Side-chain swaps in a nanobody against a PH domain-containing protein

The target is a PH domain-containing protein from Eubacteriales.

Target sequence: MTKRERDNWIVNIENTAAVIESQLGAAVVEAVFRRYGAHGTGDLRSSDLPDIFSELYAIEADLN

Starting nanobody, numbered sequentially along its chain: QVQLQESGGGLVQAGGSLRLSCAASGSVSRILYSGWYRQAPGKEREFVAAIFRRGITLYADSVKGRFTISRDNAKNTVYLQMNSLKPEDTAVYYCAVIVGGSGNRLYWGQGTQVTVSS

Structure prediction before any mutation:
């Protein structure tokens, strides 16, 4: 995965996580990251980025 | 408007189990989120577990592997199965929901006391 590709995934993940956090609080978002062994976007493995984005997107979609 | 009624709390010895229930009534056609939270004396309310409309479940690290959230959509009821209870789990447990069309705010129950003795 190129640096540009990783940066694009990170932006999308952060935007989606911010929406969830604003409605349900930081602890809910942290619980999602912990499923991938991470504490935030800085320690996500590049191989996990599509999967955590898909999960966050589904959670956000459930809130609409 | 939505009313939430928690039940199933009580006194249990460490290592024991309890099952909490939260029955929702009123305008419940679109529950988007159901969560369990807890508050021990002198502490802030903390997140415990959540289940989303499409079945995604989340847990706080402190309860992962010991607690299971589930639901019965026909009864508009969410459950928290609590196994391997520890004294540190002692708290008032609250359920909360988000209902679609409500401005996506949380509705809270009155809480049920869980006390775990050593």
């Amino acid at each position: 995965m190129t640096k540009r590709e990783r940066d694009n995934w990170i932006v999308n993940i952060e935007n989606t996580a911010a929406v969830i956090e604003s409605q349900l609080g930081a602890a809910v978002v942290e619980a999602v990251f912990r499923r991938y062994g991470a504490h935030g976007t800085g320690d996500l493995r590049s191989s996990d980025l599509p999967d955590i984005f898909s999960e966050l997107y589904a959670i956000e979609a459930d809130l609409n | 408007q939505v009313q939430l009624q928690e039940s199933g709390g009580g006194l249990v010895q460490a290592g024991g189990s309890l099952r909490l229930s939260c029955a929702a009534s009123g305008s419940v056609s679109r529950i988007l989120y159901s969560g369990w939270y807890r508050q021990a004396p002198g502490k802030e309310r903390e997140f415990v577990a959540a289940i989303f409309r499409r079945g995604i479940t989340l847990y706080a690290d402190s309860v992962k592997g010991r607690f299971t959230i589930s639901r019965d959509n026909a009864k508009n009821t969410v459950y928290l199965q609590m196994n391997s209870l520890k004294p540190e789990d002692t708290a008032v447990y609250y359920c909360a929901v988000i209902v679609g069309g409500s401005g996506n705010r949380l509705y809270w129950g009155q809480g049920t006391q869980v006390t775990v003795s050593s």

Every structure and outcome here is a computed prediction, and none comes from a measurement.

Problem: What happens when the nanobody takes S29→G in CDR1 together with G100→S in CDR3?

Solution: Predicted binding is about the same, and the starting design stays. Neither position holds a steady contact with the target before or after. The binder's N104 loses its hydrogen bonds to target Q23 and the L63 backbone, though at no evident cost here.

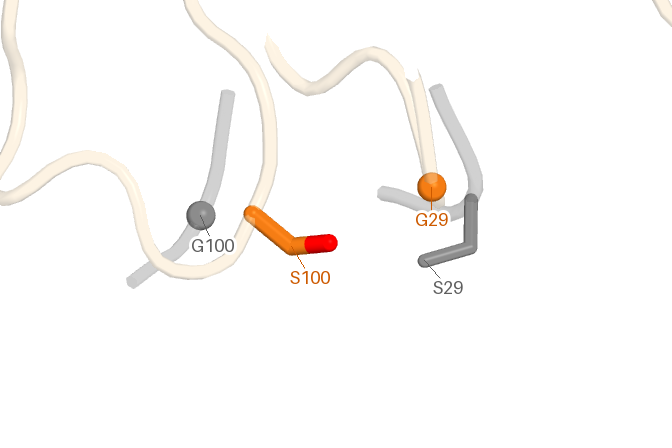
The S29→G and G100→S swaps, with old side chains gray and new ones orange; target residues, otherwise blue, are too distant to be drawn. The close-ups each come from a single predicted structure, whose polar contacts are dashed; only those that persist from model to model count as bonds in the text.

Problem: How does the design respond to I98→L in CDR3?

Solution: This mutant is predicted to bind far more tightly and becomes the best design so far. Both side chains rest against target L24, so the new contacts appear elsewhere. The binder's Y33 reaches target V28, and its R53 gains hydrogen bonds to the target backbone at A61 and D62. Leucine branches one carbon farther out than isoleucine, which may let the neighboring loops settle closer to the target.

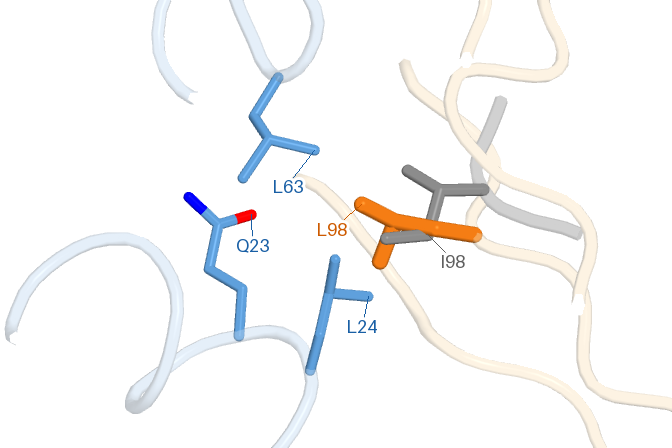
The I98→L swap beside target Q23, L24 and L63.

Problem: With L98 in place, what does L106→V in CDR3 do?

Solution: The calculation strongly disfavors it, so L106 stays. Leucine grazes target Q23 and L24, whereas the shorter valine brushes only Q23. Losing reach toward L24 may matter, but so faint a contact hardly explains so large a drop, especially as the binder's F52 gains a contact with target V28.

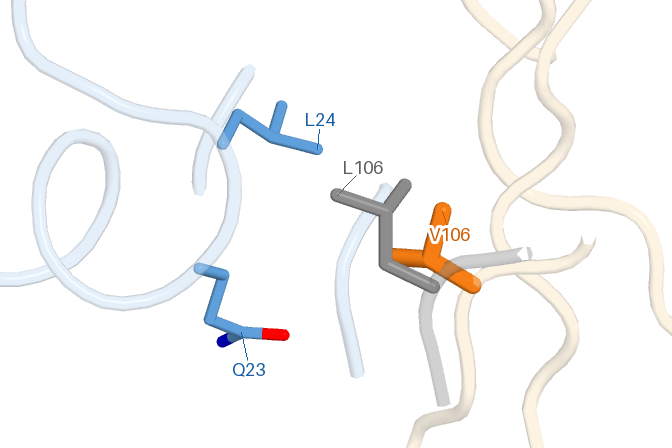
The L106→V swap with target Q23 and L24.

Problem: What comes of N104→R, also in CDR3?

Solution: By the model, the mutant is less likely to bind, and it is set aside. Arginine makes the same hydrogen bonds as asparagine, to target Q23 and the L63 backbone, so the contacts do not explain the result. One possibility is that a long, flexible side chain pays more to hold the same position.

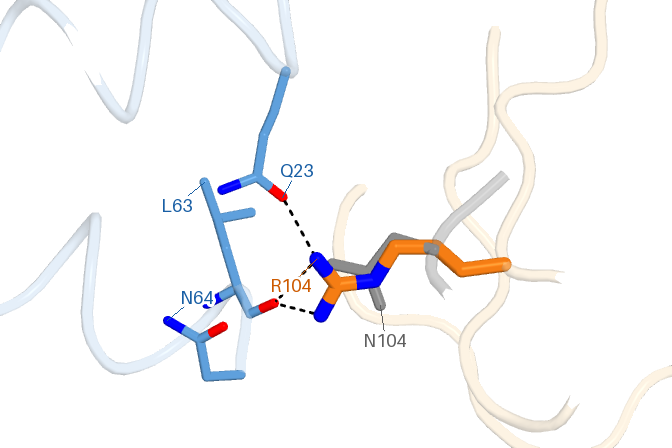
The N104→R swap near target Q23, L63 and N64.

Problem: How does I56→K in CDR2 fare?

Solution: It is predicted to bind more tightly, and K56 joins L98 in the best design so far. Isoleucine lies against A58 and I59 on a target helix. Lysine keeps I59 and extends to E55, forming a salt bridge. Its carbon chain and charged tip plausibly suit a spot where a hydrophobic residue neighbors an acidic one.

The gain comes even though the lysine sits near the target's positive R35. Elsewhere, binder L58 picks up a contact with that arginine, while binder F52 loses touch with target L24 and L63.

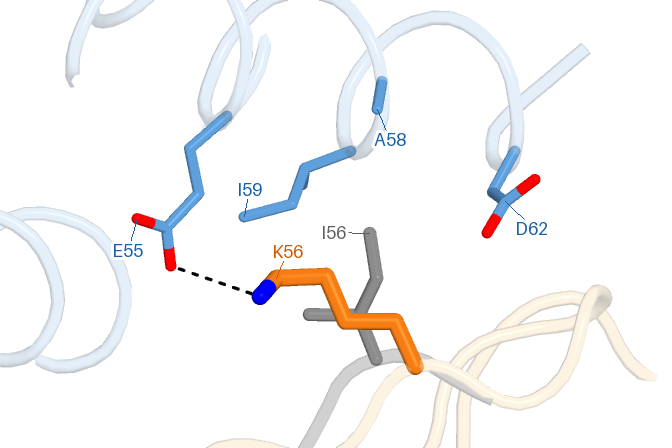
The I56→K swap alongside target E55, A58, I59 and D62.

Problem: What is the effect of N104→F in CDR3?

Solution: The model finds this mutant far less likely to bind, and N104 is kept. Asparagine's amide hydrogen-bonds to target Q23 and the L63 backbone, which a phenyl ring cannot do. That is a possible cause, but the mutant cannot be placed reliably on the target, so its contacts are unknown.

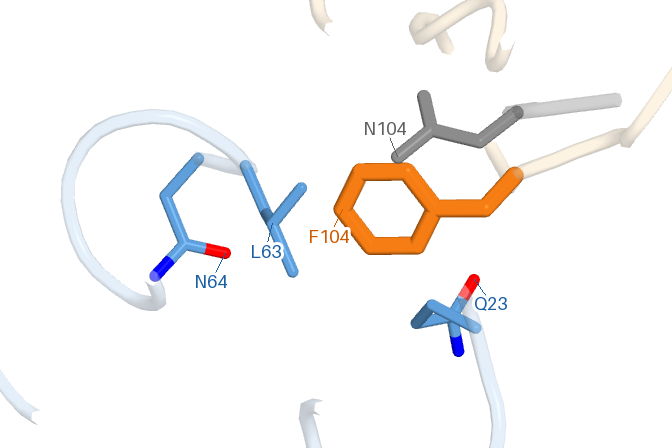
The N104→F swap with target Q23, L63 and N64.

Problem: What if R30→I in CDR1 is combined with K56→I in CDR2?

Solution: The pair is predicted to bind more weakly, and neither swap is kept. The binder's R30 hydrogen-bonds to the backbone of target N64, while I30 finds no lasting partner. At position 56, isoleucine returns to target A58 and I59 and gives up the E55 salt bridge. Binder F52 regains target L24 and L63, evidently without making up the difference. Two polar links vanish together, so the blame cannot be assigned to either alone.

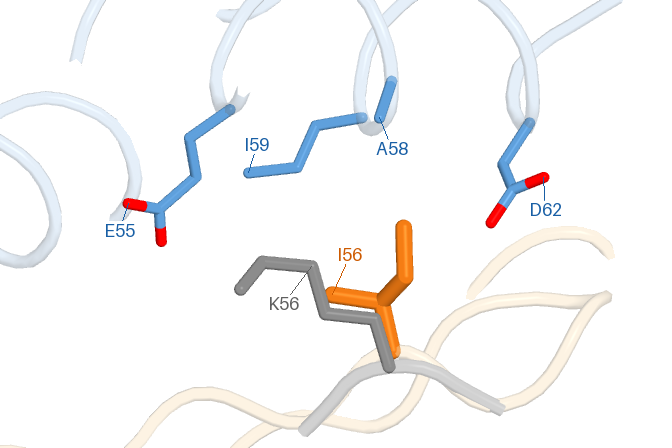
The K56→I swap beside target E55, A58, I59 and D62.

Problem: Where does L106→E in CDR3 lead?

Solution: It is disfavored by the calculation, and leucine remains. Like valine, glutamate keeps a glancing contact with target Q23 and loses the one with L24. A carboxylate is probably a poor neighbor for that hydrophobic residue, though these contacts are thin evidence. Binder F52 again recovers target L24 and L63 without rescuing the mutant.

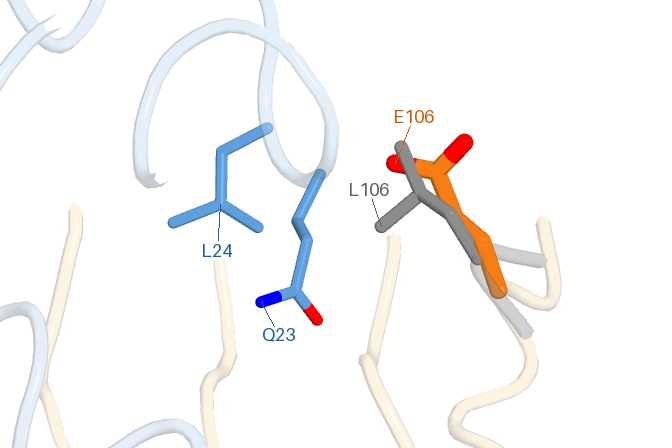
The L106→E swap near target Q23 and L24.

Problem: What do K56→R in CDR2 and L106→Y in CDR3 do together?

Solution: By the model, this mutant is more likely to bind, so the best design so far now carries R56, L98 and Y106. Arginine lies along target E55 and I59, with neither lysine's salt bridge nor its close approach to the positive R35. Tyrosine sits against target L24, which leucine only skimmed, and binder F52 also regains L24. Fuller cover of L24 and less charge repulsion could both help, but the swaps arrive together and neither can take the credit alone.

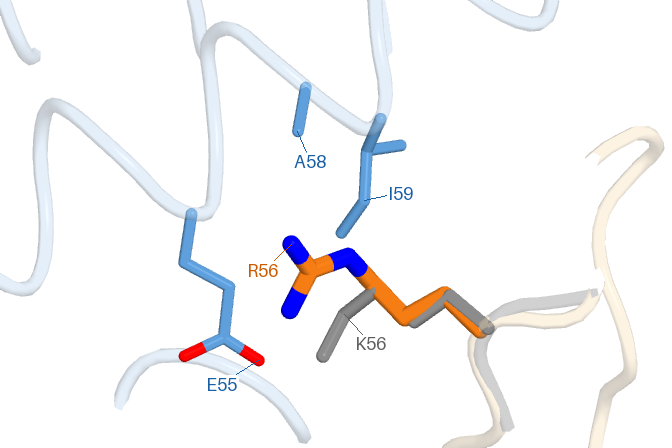
The K56→R swap with target E55, A58 and I59.

Problem: How does L98→F in CDR3 play out?

Solution: Predicted binding is weaker, so L98 stays. Leucine touches target L24, and the larger ring adds Q23 and L63. Meanwhile, the binder's R53, R54 and N104 lose backbone-mediated hydrogen bonds with target N64, D62 and L63, respectively. The extra bulk may push the end of the target chain away from its polar partners.

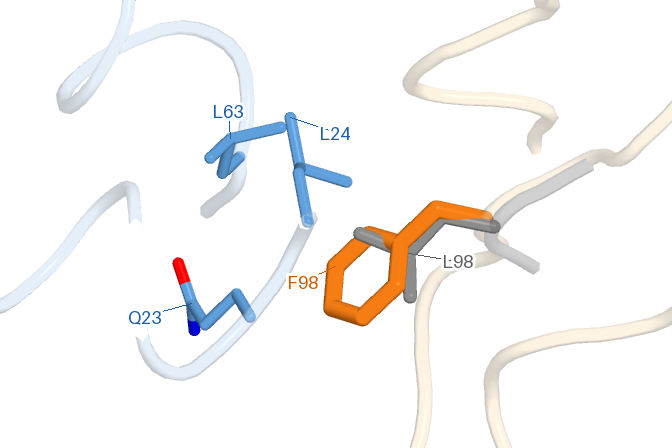
The L98→F swap among target Q23, L24 and L63.

Problem: What does R56→I in CDR2 do on its own?

Solution: The mutant is predicted to bind far more weakly and is dropped. Isoleucine keeps target I59 but trades E55 for A58, and binder L58 loses its contact with target R35. Both lysine and arginine outdo isoleucine in single swaps, which suggests that this position suits a long, positive side chain able to reach E55.

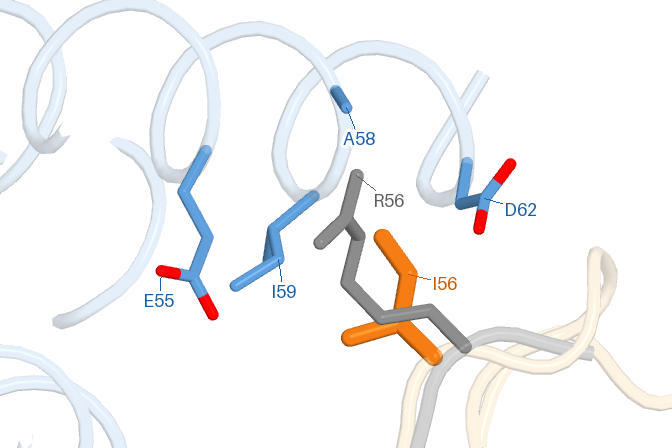
The R56→I swap next to target E55, A58, I59 and D62.

Problem: What follows from Y33→F in CDR1?

Solution: The calculation has no clear preference, and Y33 is retained. Either ring nestles against target L24 and V28. The tyrosine hydroxyl therefore seems dispensable, with the ring doing the work on this hydrophobic patch.

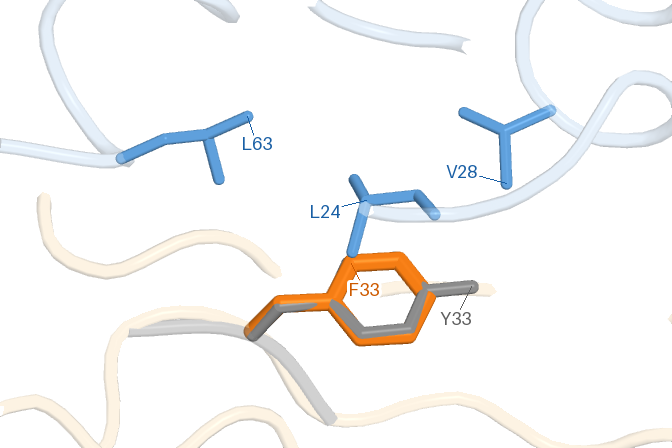
The Y33→F swap with target L24, V28 and L63.

Problem: How is R54→D in CDR2 received?

Solution: By the model, binding becomes far less likely, so R54 stays. Arginine leans on target D62 and engages it through both a salt bridge and a backbone hydrogen bond. Aspartate would put a negative charge beside another. Repulsion is a reasonable inference, although the mutant's modelled position is too uncertain to show it.

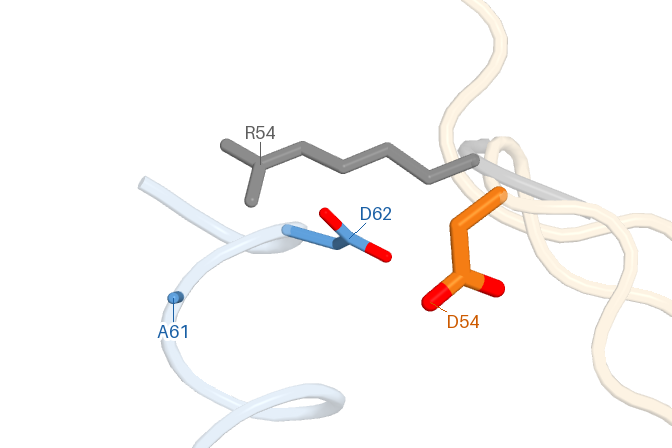
The R54→D swap beside target A61 and D62.

Problem: What happens with R53→L in CDR2 plus N104→D in CDR3?

Solution: This pair is strongly disfavored by the calculation and is not carried forward. Leucine still touches target D62, but cannot replace arginine's hydrogen bonds to the backbone of A61, D62 and N64. Aspartate loses asparagine's bonds to target Q23 and L63 and makes no stable contact. Both swaps remove hydrogen-bond donors near the end of the target chain, a likely cost, though their separate shares are unknown.

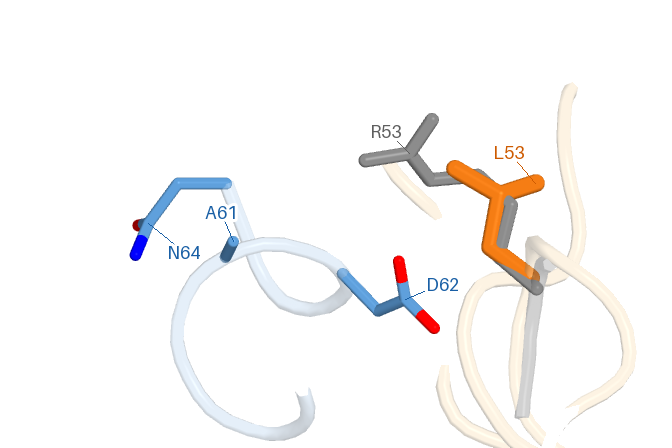
The R53→L swap near target A61, D62 and N64.

Problem: What does F52→W in CDR2 bring?

Solution: Much weaker binding is predicted, and F52 is kept. Tryptophan preserves phenylalanine's contacts with target L24, I59 and D62 and adds V28. Next door, however, binder R53 no longer rests on target D62 and loses its hydrogen bonds to the A61 and D62 backbone. As at position 98, a bigger side chain appears to gain hydrophobic contact at the expense of polar links.

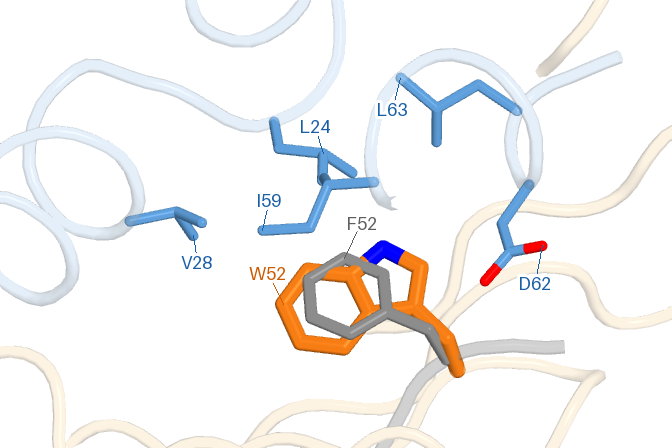
The F52→W swap among target L24, V28, I59, D62 and L63.

Problem: How does the design fare with R53→G in CDR2?

Solution: It is less likely to bind, by the model, so arginine stays. Glycine loses the hydrogen bonds to the target backbone at A61, D62 and N64, along with the packing against D62. Binder R54 also loses its backbone hydrogen bond to target D62, and binder R56 slips off target E55. This single swap suggests that R53 both grips the target and steadies its own loop.

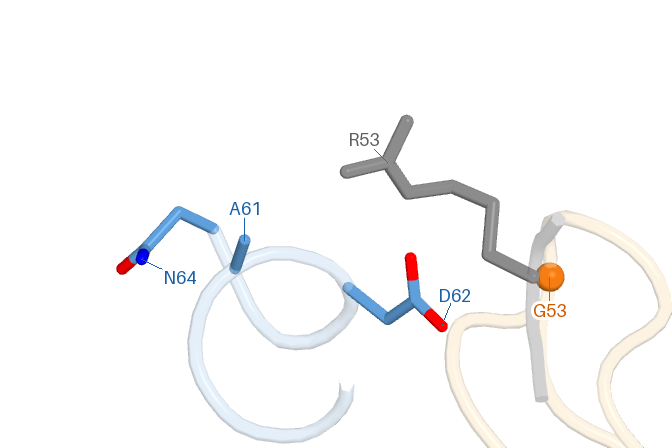
The R53→G swap with target A61, D62 and N64.

Problem: What about F52→L in CDR2?

Solution: The calculation disfavors it by a wide margin, and it is discarded. Leucine still meets target I59 and D62 but falls short of L24, while binder L58 loses target A31 and R35. With both a larger and a smaller replacement faring badly, phenylalanine seems to have the size and shape this site accommodates.

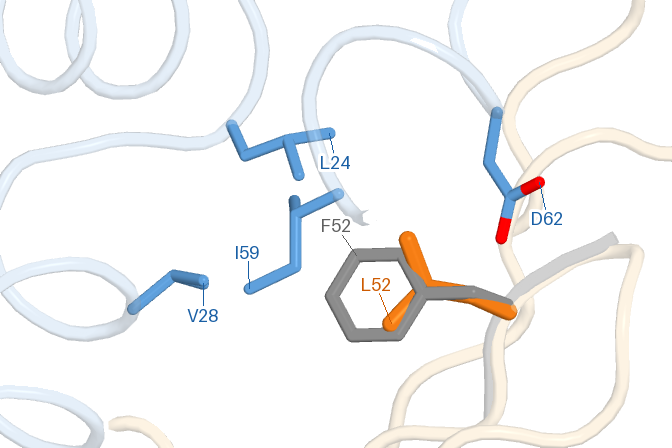
The F52→L swap beside target L24, V28, I59 and D62.

Problem: What is the result of Y33→H in CDR1?

Solution: The model makes this mutant far less likely to bind, so Y33 remains. Tyrosine covers target L24 and V28, whereas histidine yields no dependable arrangement of the complex. Since phenylalanine is tolerated, the missing hydroxyl is an unlikely cause. More probably, the smaller, more polar ring is a poor match for two hydrophobic side chains.

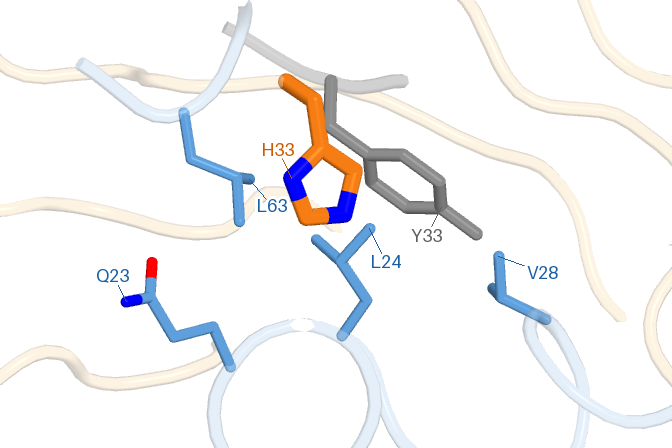
The Y33→H swap near target Q23, L24, V28 and L63.

Problem: How does L58→F in CDR2 turn out?

Solution: It is predicted to bind far more weakly, and L58 is retained. Leucine fits along one target helix, against V28, A31, V32 and R35. Phenylalanine keeps V32 and R35 but leaves V28 and A31 for E55 and I59, while binder F52 gains target V28 and L63. The ring may simply be too large for the place leucine occupies.

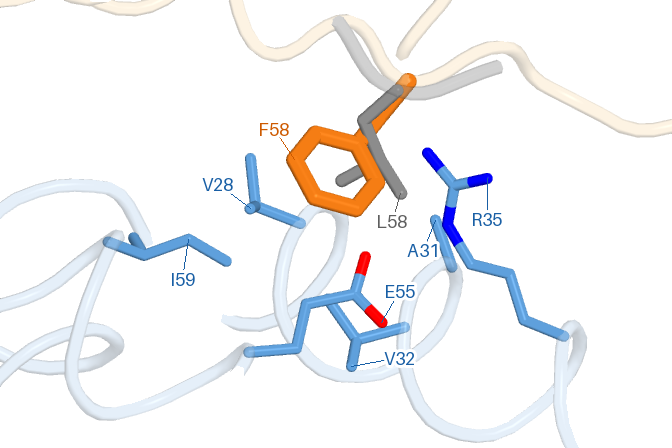
The L58→F swap with target V28, A31, V32, R35, E55 and I59.

The best design overall carries I56→R, I98→L and L106→Y. It is predicted to bind far more tightly than the starting nanobody, and its interface is modelled with confidence.

Final sequence: QVQLQESGGGLVQAGGSLRLSCAASGSVSRILYSGWYRQAPGKEREFVAAIFRRGRTLYADSVKGRFTISRDNAKNTVYLQMNSLKPEDTAVYYCAVLVGGSGNRYYWGQGTQVTVSS

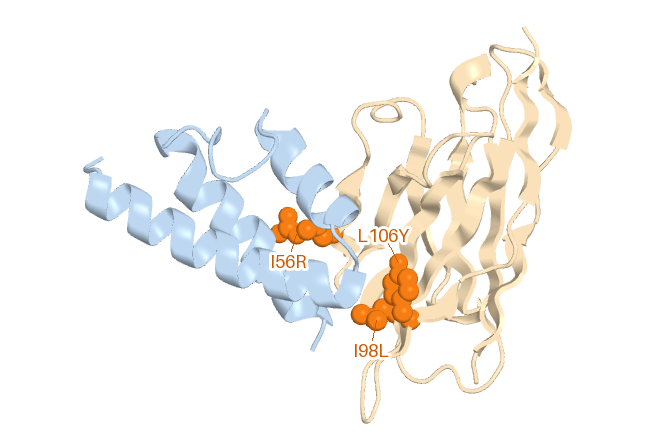
The whole final complex, with the target pale blue, the binder pale orange and the side chains that differ from the start as orange spheres.

The predictions favor a binder that covers the target's hydrophobic surface around L24, V28 and I59 with closely fitted side chains. On the binder, that means leucine at 98 and 58, phenylalanine at 52, and tyrosine or phenylalanine at 33. Tyrosine at 106 also reaches target L24, though its benefit is seen only alongside a second swap. The binder's L32 and framework F47 add hydrophobic contacts, and its D61 forms a salt bridge with target R34, but these positions are untested.

Around that surface, the calculation prefers positive charges and hydrogen-bond donors. Binder R53 holds the backbone at the target's C-terminal end, and R54 pairs with target D62. Arginine or lysine at binder position 56 reaches target E55, and a compact asparagine at 104 links target Q23 and L63.

The predictions argue against extra bulk at binder positions 52, 58 and 98, leucine at 52, histidine at 33, isoleucine at 56, arginine or phenylalanine at 104, and valine or glutamate at 106. They also disfavor stripping away the R53 side chain or reversing the charge at 54. Touching more of this target is not enough for the model, which favors hydrophobic contact that leaves the surrounding polar links in place.